# Substitutions in a minibinder against tubulin-specific chaperone A

Target, tubulin-specific chaperone A: MADPRVKELKIKTGVVKRLVKERESYEKEAEQHATKVEKMKAEGGDEYVIRKAVEVLQETRQMVPDCTRRLQQAVDDLSRLTESSEKDLAETEEFQTARTQLTTAQAALKA

Starting binder: SLRREFLAEYEKYRRLLQEAAGDPRALNRAVVRGRDVLEELIERAVAEEDPEFEEFLELVDEFDELIERIRNA

The two are predicted to dock like this:
């Protein structure tokens, strides 16, 4: 009988991995947009275009704390699953991958 | 069926991602919403013991790759 927790480990590990990557992407995007906005202001760009670029920057900046909250929730969820699964599933590749991804995600959250 | 529902949502959001290229607001909305929807369907696939679970995971990987291509374009 396939243990449904193996599939749950794969799913939740994937969620954590994707959220770590998304958070990094939003941080880079926000930095790039901020640089572009500063250049537009320094070069005397169109006021309407600059205002729209600032709106995009503000939305991108909001994605970081939203993603951080979702990542913390996903980490907690995966941690609980690994704790409840360790006795039965510790030797599975899925469990070991989940533990590795948790270490990566927890380090990202402290940074 | 769950498979039909998954494929319909996958195709919907895949097209929204592609249409959103060059529009950061639309892209970010499609990413957040698409992932929420597909992850919910995968959780249902586990609960219903759907035999095509692995195909759904492969499609999620393809979805992530598309996002990366659009963001890096």
């Amino acid at each position: 009988m396939a243990d449904p927790r193996v599939k749950e480990l794969k799913i939740k590990t994937g969620v954590v991995k994707r959220l770590v990557k998304e958070r990094e992407s939003y941080e880079k995007e926000a930095e790039q947009h901020a640089t572009k906005v500063e250049k537009m202001k320094a070069e005397g760009g169109d006021e309407y275009v600059i205002r729209k670029a600032v709106e995009v920057l503000q939305e991108t900046r909001q994605m970081v704390p939203d993603c951080t909250r979702r990542l913390q929730q996903a980490v907690d969820d995966l941690s609980r699953l690994t704790e409840s699964s360790e006795k039965d599933l510790a030797e599975t590749e899925e469990f070991q991958t989940a533990r590795t991804q948790l270490t990566t995600a927890q380090a990202a959250l402290k940074a | 069926s769950l498979r039909r529902e998954f494929l319909a949502e996958y195709e919907k959001y895949r097209r929204l991602l592609q249409e959103a290229a060059g529009d950061p607001r639309a892209l970010n909305r499609a990413v957040v919403r698409g992932r929420d929807v597909l992850e919910e369907l995968i959780e249902r696939a586990v609960a219903e013991e759907d035999p095509e679970f692995e195909e759904f995971l492969e499609l999620v990987d393809e979805f992530d790759e598309l996002i990366e291509r659009i963001r890096n374009a």

All structures and binding outcomes described here are computational predictions, not measurements.

## V32W

Q: The starting binder is the first parent sequence, the best design so far. What happens when V32, in its second helix, becomes tryptophan?

A: Predicted binding is essentially unchanged. Valine only grazes target Y26, M63 and R70, while the much larger tryptophan rests against all of them and target C67. The extra contact brings no clear benefit, so V32 stays.

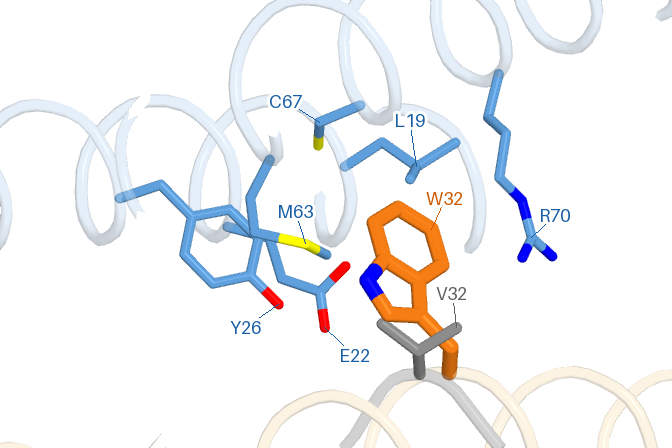
V32W near target Y26, M63, C67 and R70, with the old side chain gray, the new one orange and target residues blue. Throughout, dashed lines are the polar contacts of just the one model drawn; some don't hold up in repeat predictions, and the text doesn't count them.

## F53D

Q: How does aspartate fare in place of F53, in the binder's third helix?

A: Computed binding drops sharply. Phenylalanine lies against target K7 and I11, whereas this candidate cannot be placed on the target with confidence. A short, charged side chain is probably a poor partner for the nonpolar I11. F53 is kept.

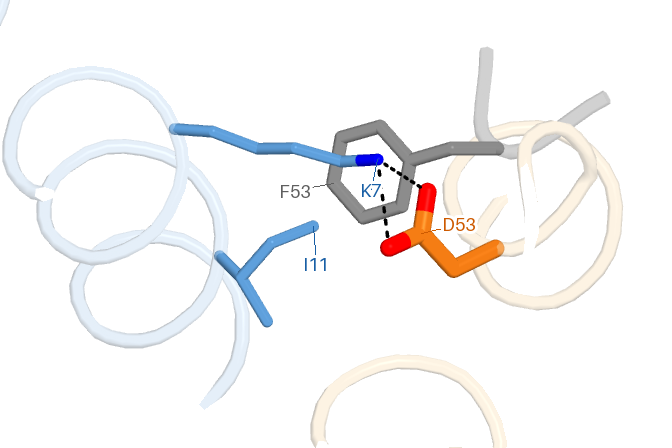
F53D with target K7 and I11.

## F53K

Q: What if binder F53 becomes lysine instead?

A: Predicted binding is greatly reduced. No reliable binding arrangement emerges, so lysine's contacts are unknown. Losing the ring against target I11 while adding positive charge near target K7 is a plausible cause. The parent sequence stands.

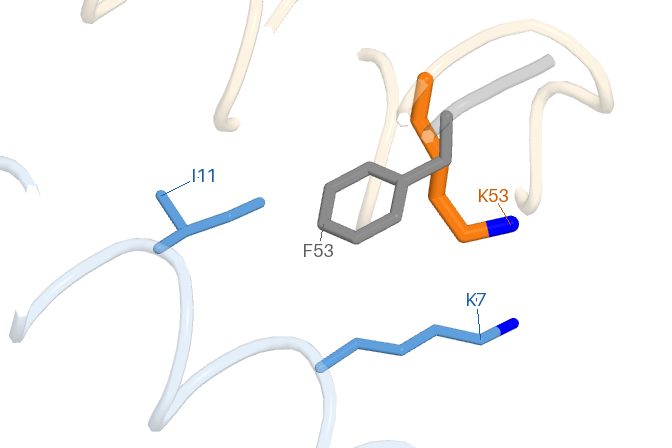
F53K with target K7 and I11.

## E39W

Q: What follows from replacing E39, in the binder's second helix, with tryptophan?

A: The candidate is predicted to bind more tightly and becomes the parent sequence. Glutamate touches target V15 and forms a salt bridge with target R18. Tryptophan gives up that charge pair and lies across target V15, R18, L19 and R70.

The binder also shifts. Its N28 now meets target V56 and hydrogen bonds to target T60, and its V32 settles against target M63. Meanwhile, binder R35, I42 and F53 lose contact with target E22, I11 and K7, respectively. An uncharged side chain may suit the nonpolar patch at target V15 and L19, although the movement makes the cause hard to isolate.

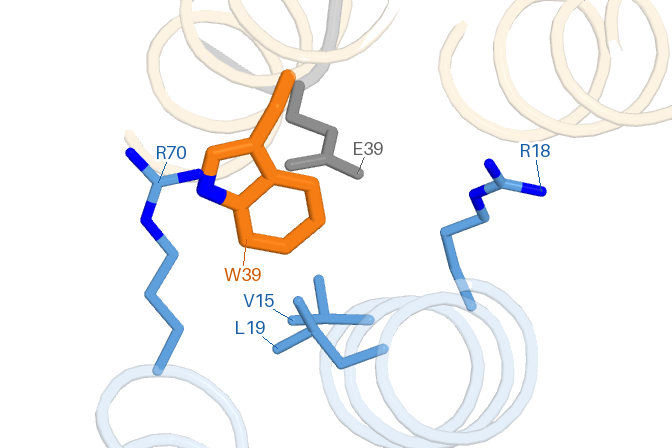
E39W with target V15, R18, L19 and R70, the old binder overlaid on the new pose.

## D61R

Q: What does reversing the charge of D61, in the binder's third helix, do?

A: Computed binding falls steeply. Aspartate forms salt bridges with target R18 and K21, and the arginine candidate yields no dependable model of the complex. Attraction to this basic patch has probably turned into repulsion. D61 is retained.

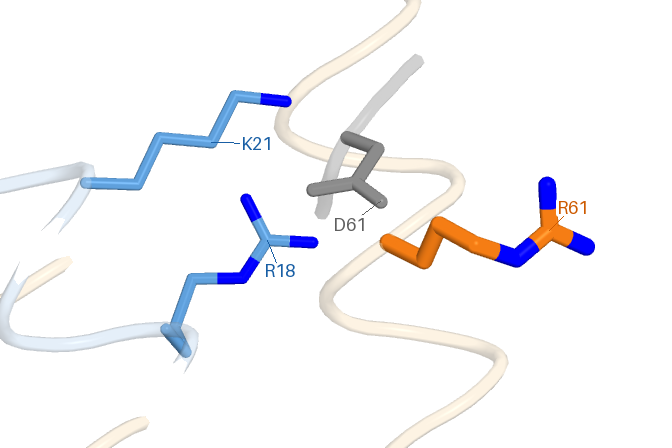
D61R with target R18 and K21.

## I67R

Q: Farther along the same binder helix, how does arginine compare with I67?

A: Predicted binding is reduced, so I67 stays. Isoleucine only brushes target E29, while arginine forms a salt bridge with it and a hydrogen bond to target S25.

Elsewhere, binder R35 loses its own bridge to target E29, moves away from target R18 and engages target E22, M63 and D66. Binder V60 also loses contact with target R18. The two binder arginines may compete for E29, with the rearrangement costing more than the new bonds supply.

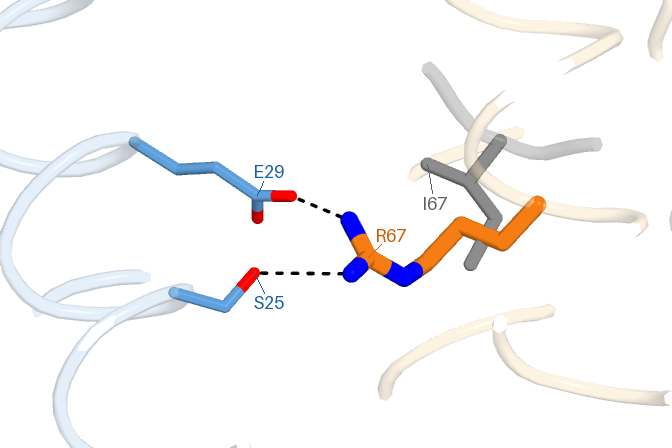
I67R with target S25 and E29.

## R35D

Q: What happens when R35, in the binder's second helix, becomes aspartate?

A: This candidate is predicted to bind far more weakly. Although arginine sits near the like-charged target R18, it rests on target E22 and Y26 and bridges to target E29. With aspartate, the binder's placement is uncertain. The short acid probably loses that reach and is repelled by the glutamates. R35 remains.

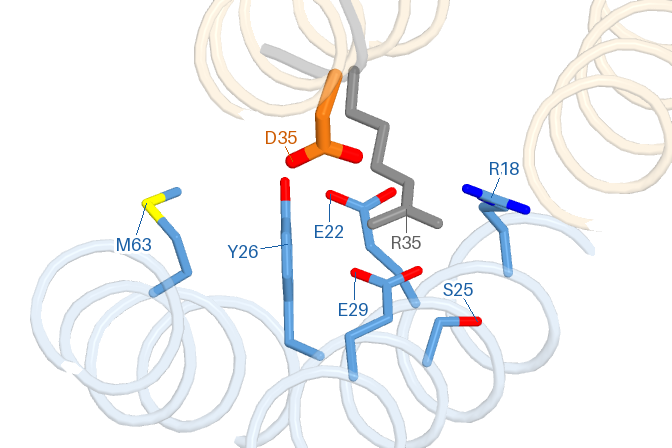
R35D overlaid on the earlier design's pose, with target R18, E22, Y26 and E29 among the residues drawn.

## I42L

Q: What is the effect of exchanging I42, in the binder's second helix, for its isomer leucine?

A: Computed binding goes up, and I42L joins E39W in the parent sequence. Neither side chain holds a steady contact with the target, but binder E49 now rests against target K7. The different branching may adjust the binder's own packing, though direct contacts do not explain the gain.

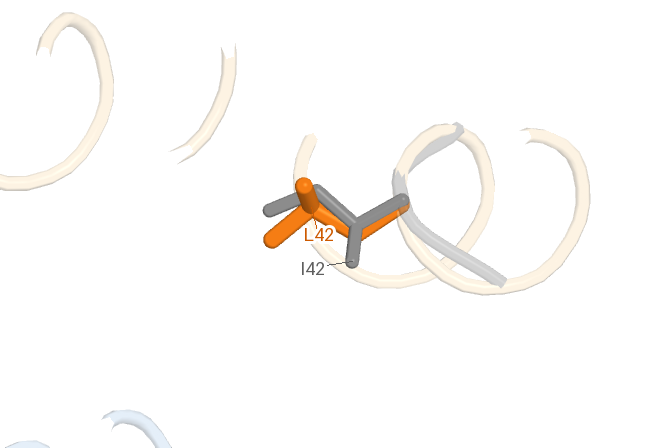
I42L, with no target residue close enough to be drawn.

## F53I

Q: How does the binder respond to isoleucine at F53?

A: Predicted binding stays about level. In the current parent sequence, phenylalanine covers target I11, G14 and V15, while isoleucine reaches only I11. Binder V46 loses target I11 and binder E49 loses its hold on target K7, but binder N28 gains a hydrogen bond to target E59. An aromatic ring is apparently not essential here. Without a clear gain, F53 is kept.

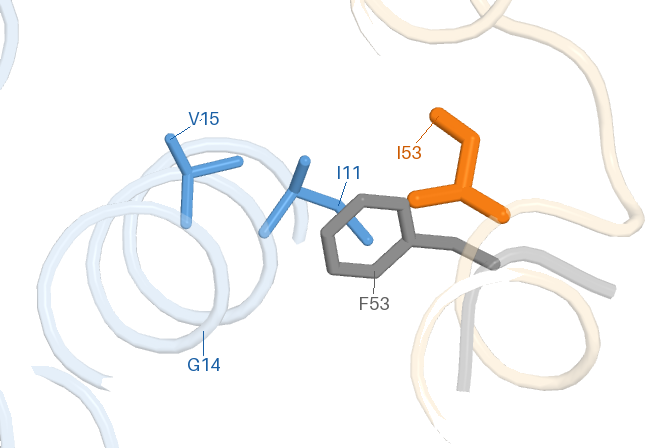
F53I with target I11, G14 and V15.

## W39A

Q: What if binder W39 becomes alanine?

A: Computed binding shows little change. Tryptophan lies on target V15, L19 and R70, whereas alanine makes no lasting contact and the binder adopts a different pose. That arrangement may compensate for the missing ring, and it cautions against crediting the E39W gain to tryptophan's contacts alone. The parent sequence keeps W39.

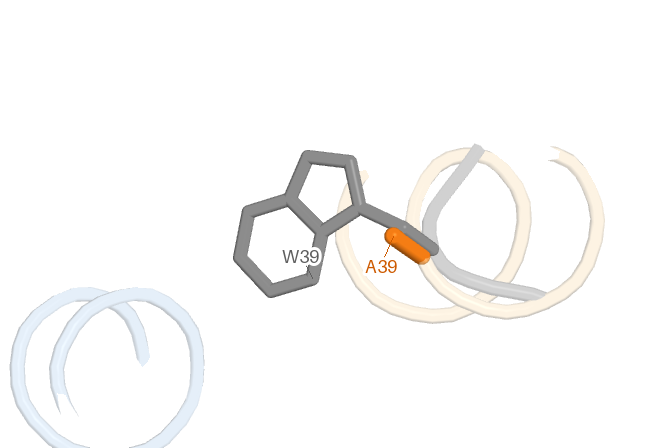
W39A, with the old binder overlaid on the new pose and no target residue near enough to be drawn.

## F53M

Q: How does methionine fare at binder F53?

A: Predicted binding is much reduced, and F53 stays. Methionine keeps target I11 but loses target G14 and V15, and binder E49 comes away from target K7 and I11. Isoleucine also reaches only I11 without this penalty, so the smaller footprint is not a sufficient explanation. Methionine's flexible chain may support this end of the interface less well than a ring or a branched side chain.

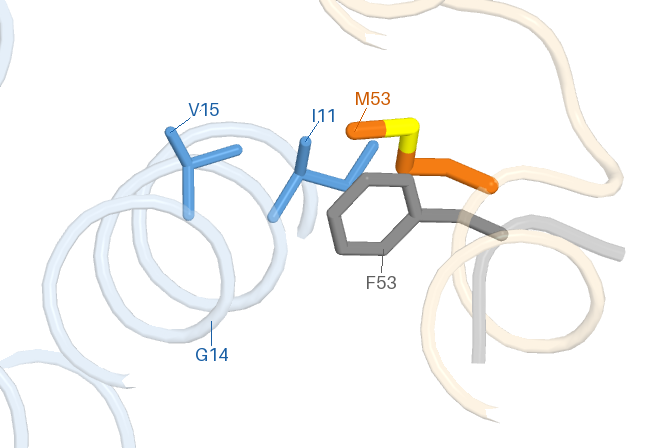
F53M with target I11, G14 and V15.

## L57E

Q: What comes of placing glutamate at L57, in the binder's third helix?

A: Computed binding goes down by a large margin. Leucine fits against target G14 and R18, while glutamate just skims G14. Binder W39 gains contact with target R18, and binder E49 loses target I11. Glycine leaves a shallow hollow on a helix, which leucine probably covers better than a carboxylate that prefers water. L57 is retained.

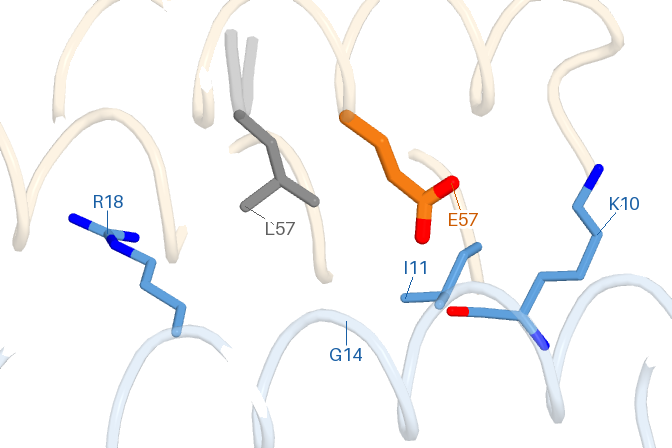
L57E with target K10, I11, G14 and R18.

## E49D

Q: What happens when E49, in a binder loop, is shortened to aspartate?

A: The candidate is predicted to bind more weakly. Glutamate lies against target K7 and I11, with a backbone hydrogen bond to K7, despite sitting near the acidic target E8. Aspartate makes only a salt bridge with K7.

The binder shifts as well. Its P24 and R25 gain contacts with target V56 and E59, respectively, while its N28 loses target V56 and T60 and its V32 loses target M63. Since the charge is the same, side-chain length appears to help position the binder. E49 stays.

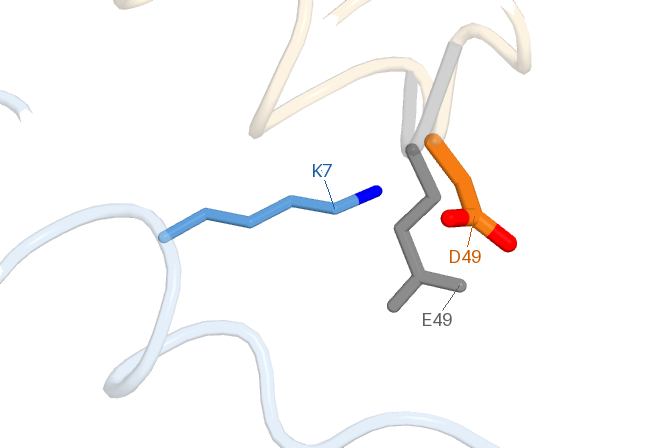
E49D with target K7, the old binder overlaid on the new pose.

## E54K

Q: How does lysine compare with E54, in the binder's third helix?

A: Predicted binding is sharply reduced. Glutamate forms a salt bridge with target K10, whereas lysine finds no stable partner, and binder F53 loses contact with target G14. Swapping a complementary charge for a like one probably accounts for the decline. E54 is kept.

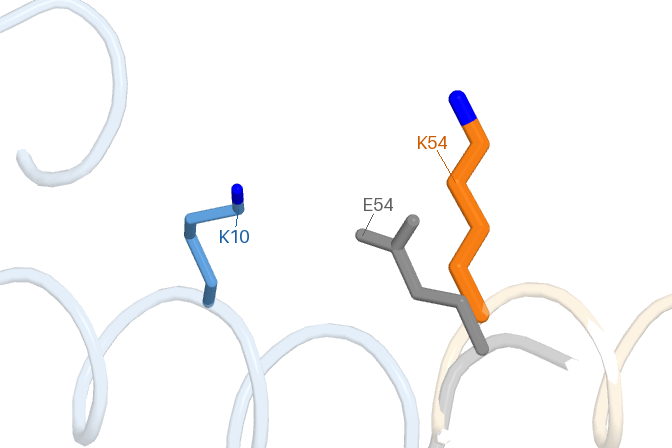
E54K with target K10.

## R25E

Q: What does reversing the charge of R25, early in the binder's second helix, do?

A: Predicted binding is improved, and R25E is carried into the parent sequence. Arginine rests on target K52 and V56 and bridges to target E55, but its charge is close to that of K52. Glutamate inverts this, bridging to K52 while sitting near the like-charged E55.

Binder N28 also gains a hydrogen bond to target E59, and binder V32 comes to rest against that residue. Either charge meets some repulsion here, so pairing with K52 seems the better compromise.

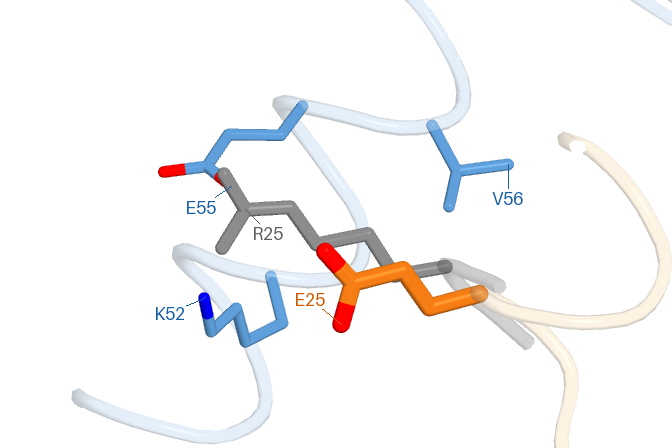
R25E with target K52, E55 and V56.

## W39E

Q: With R25E + I42L in place, what if binder W39 returns to glutamate?

A: Computed binding goes down. Tryptophan's spread over target V15, L19 and R70 gives way to contact with V15 and a salt bridge to target R18, in a different pose. Since alanine roughly matches tryptophan, avoiding an acid beside this nonpolar patch may matter more than size. W39 remains.

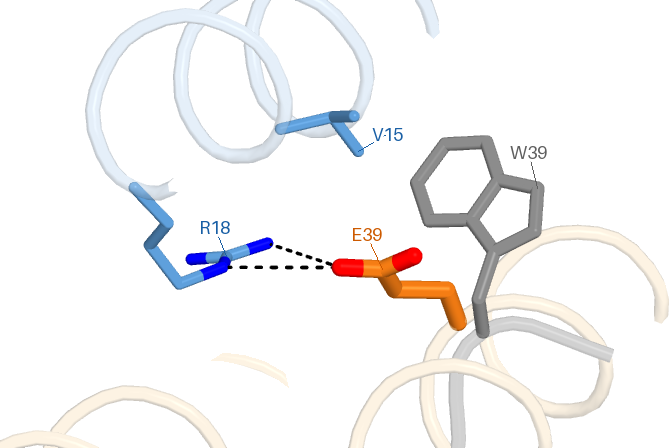
W39E with target V15 and R18, the old binder overlaid on the new pose.

## R35H

Q: How does histidine serve in place of binder R35?

A: The candidate is predicted to bind much more weakly, and no trustworthy pose emerges. Histidine is shorter than arginine and mostly uncharged at neutral pH. It probably cannot both lie along target E22 and Y26 and pair with target E29 as arginine does. R35 is retained.

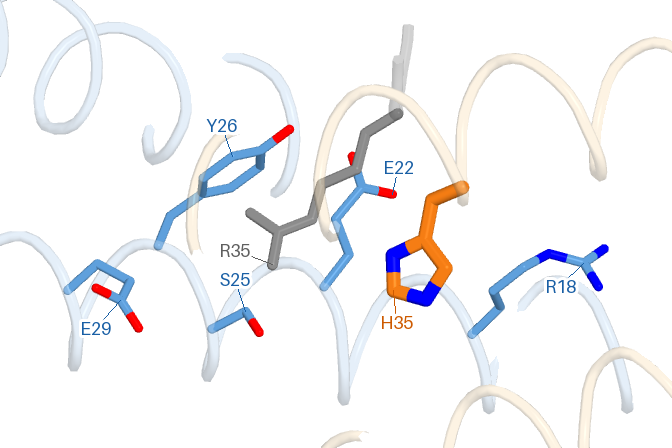
R35H with target R18, E22, S25, Y26 and E29.

## E25D

Q: What is the effect of changing binder E25 to aspartate?

A: Predicted binding is reduced. Glutamate forms a salt bridge with target K52, while aspartate makes only glancing contact with target K52 and V56. With one methylene group fewer, it likely falls short of the lysine. E25 stays.

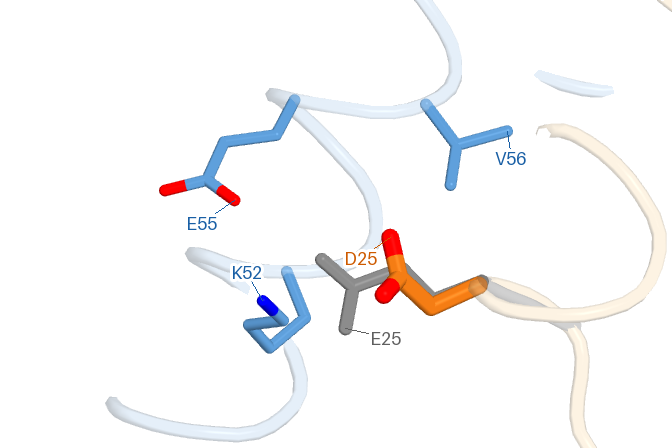
E25D with target K52, E55 and V56.

## R25E + E39W + I42L

The best design overall carries R25E + E39W + I42L. It is predicted to bind far more tightly than the starting binder, and its interface is modelled with confidence.

Final binder: SLRREFLAEYEKYRRLLQEAAGDPEALNRAVVRGRDVLWELLERAVAEEDPEFEEFLELVDEFDELIERIRNA

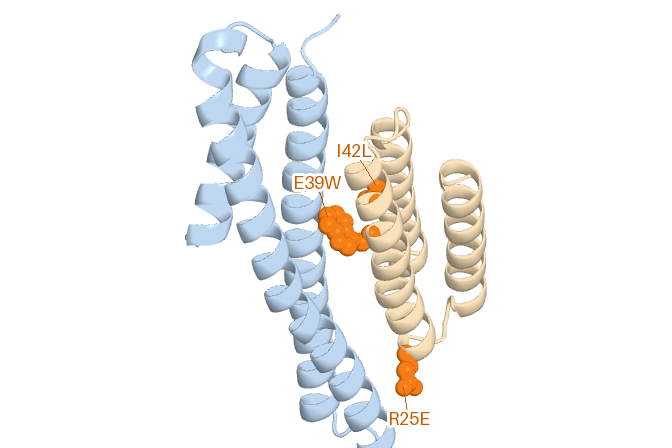
The whole final complex, with the target pale blue, the binder pale orange and the side chains that differ from the start as orange spheres.

## What this target wants from a binder

The predictions favor nonpolar cover along target I11, G14, V15 and L19, supplied by binder W39, V46, F53 and L57. Binder position 53 suits phenylalanine or isoleucine, but not methionine, aspartate or lysine. Position 39 accepts tryptophan or, in another pose, alanine, while glutamate is disfavored both there and at 57. Leucine is preferred to isoleucine at 42, apparently for indirect reasons.

Around that strip, the predictions favor complementary charges with enough reach. Binder E54 pairs with target K10, binder D61 with target R18 and K21, and binder R35 with target E29. Reversing any of these binder charges, or placing histidine at 35, carries a large computed penalty. Glutamate is preferred to aspartate at binder position 25, facing target K52, and at 49, beside target K7.

The predictions do not favor added contact for its own sake: tryptophan at binder position 32 brings no clear gain, and arginine at 67 lowers computed binding despite its new salt bridge.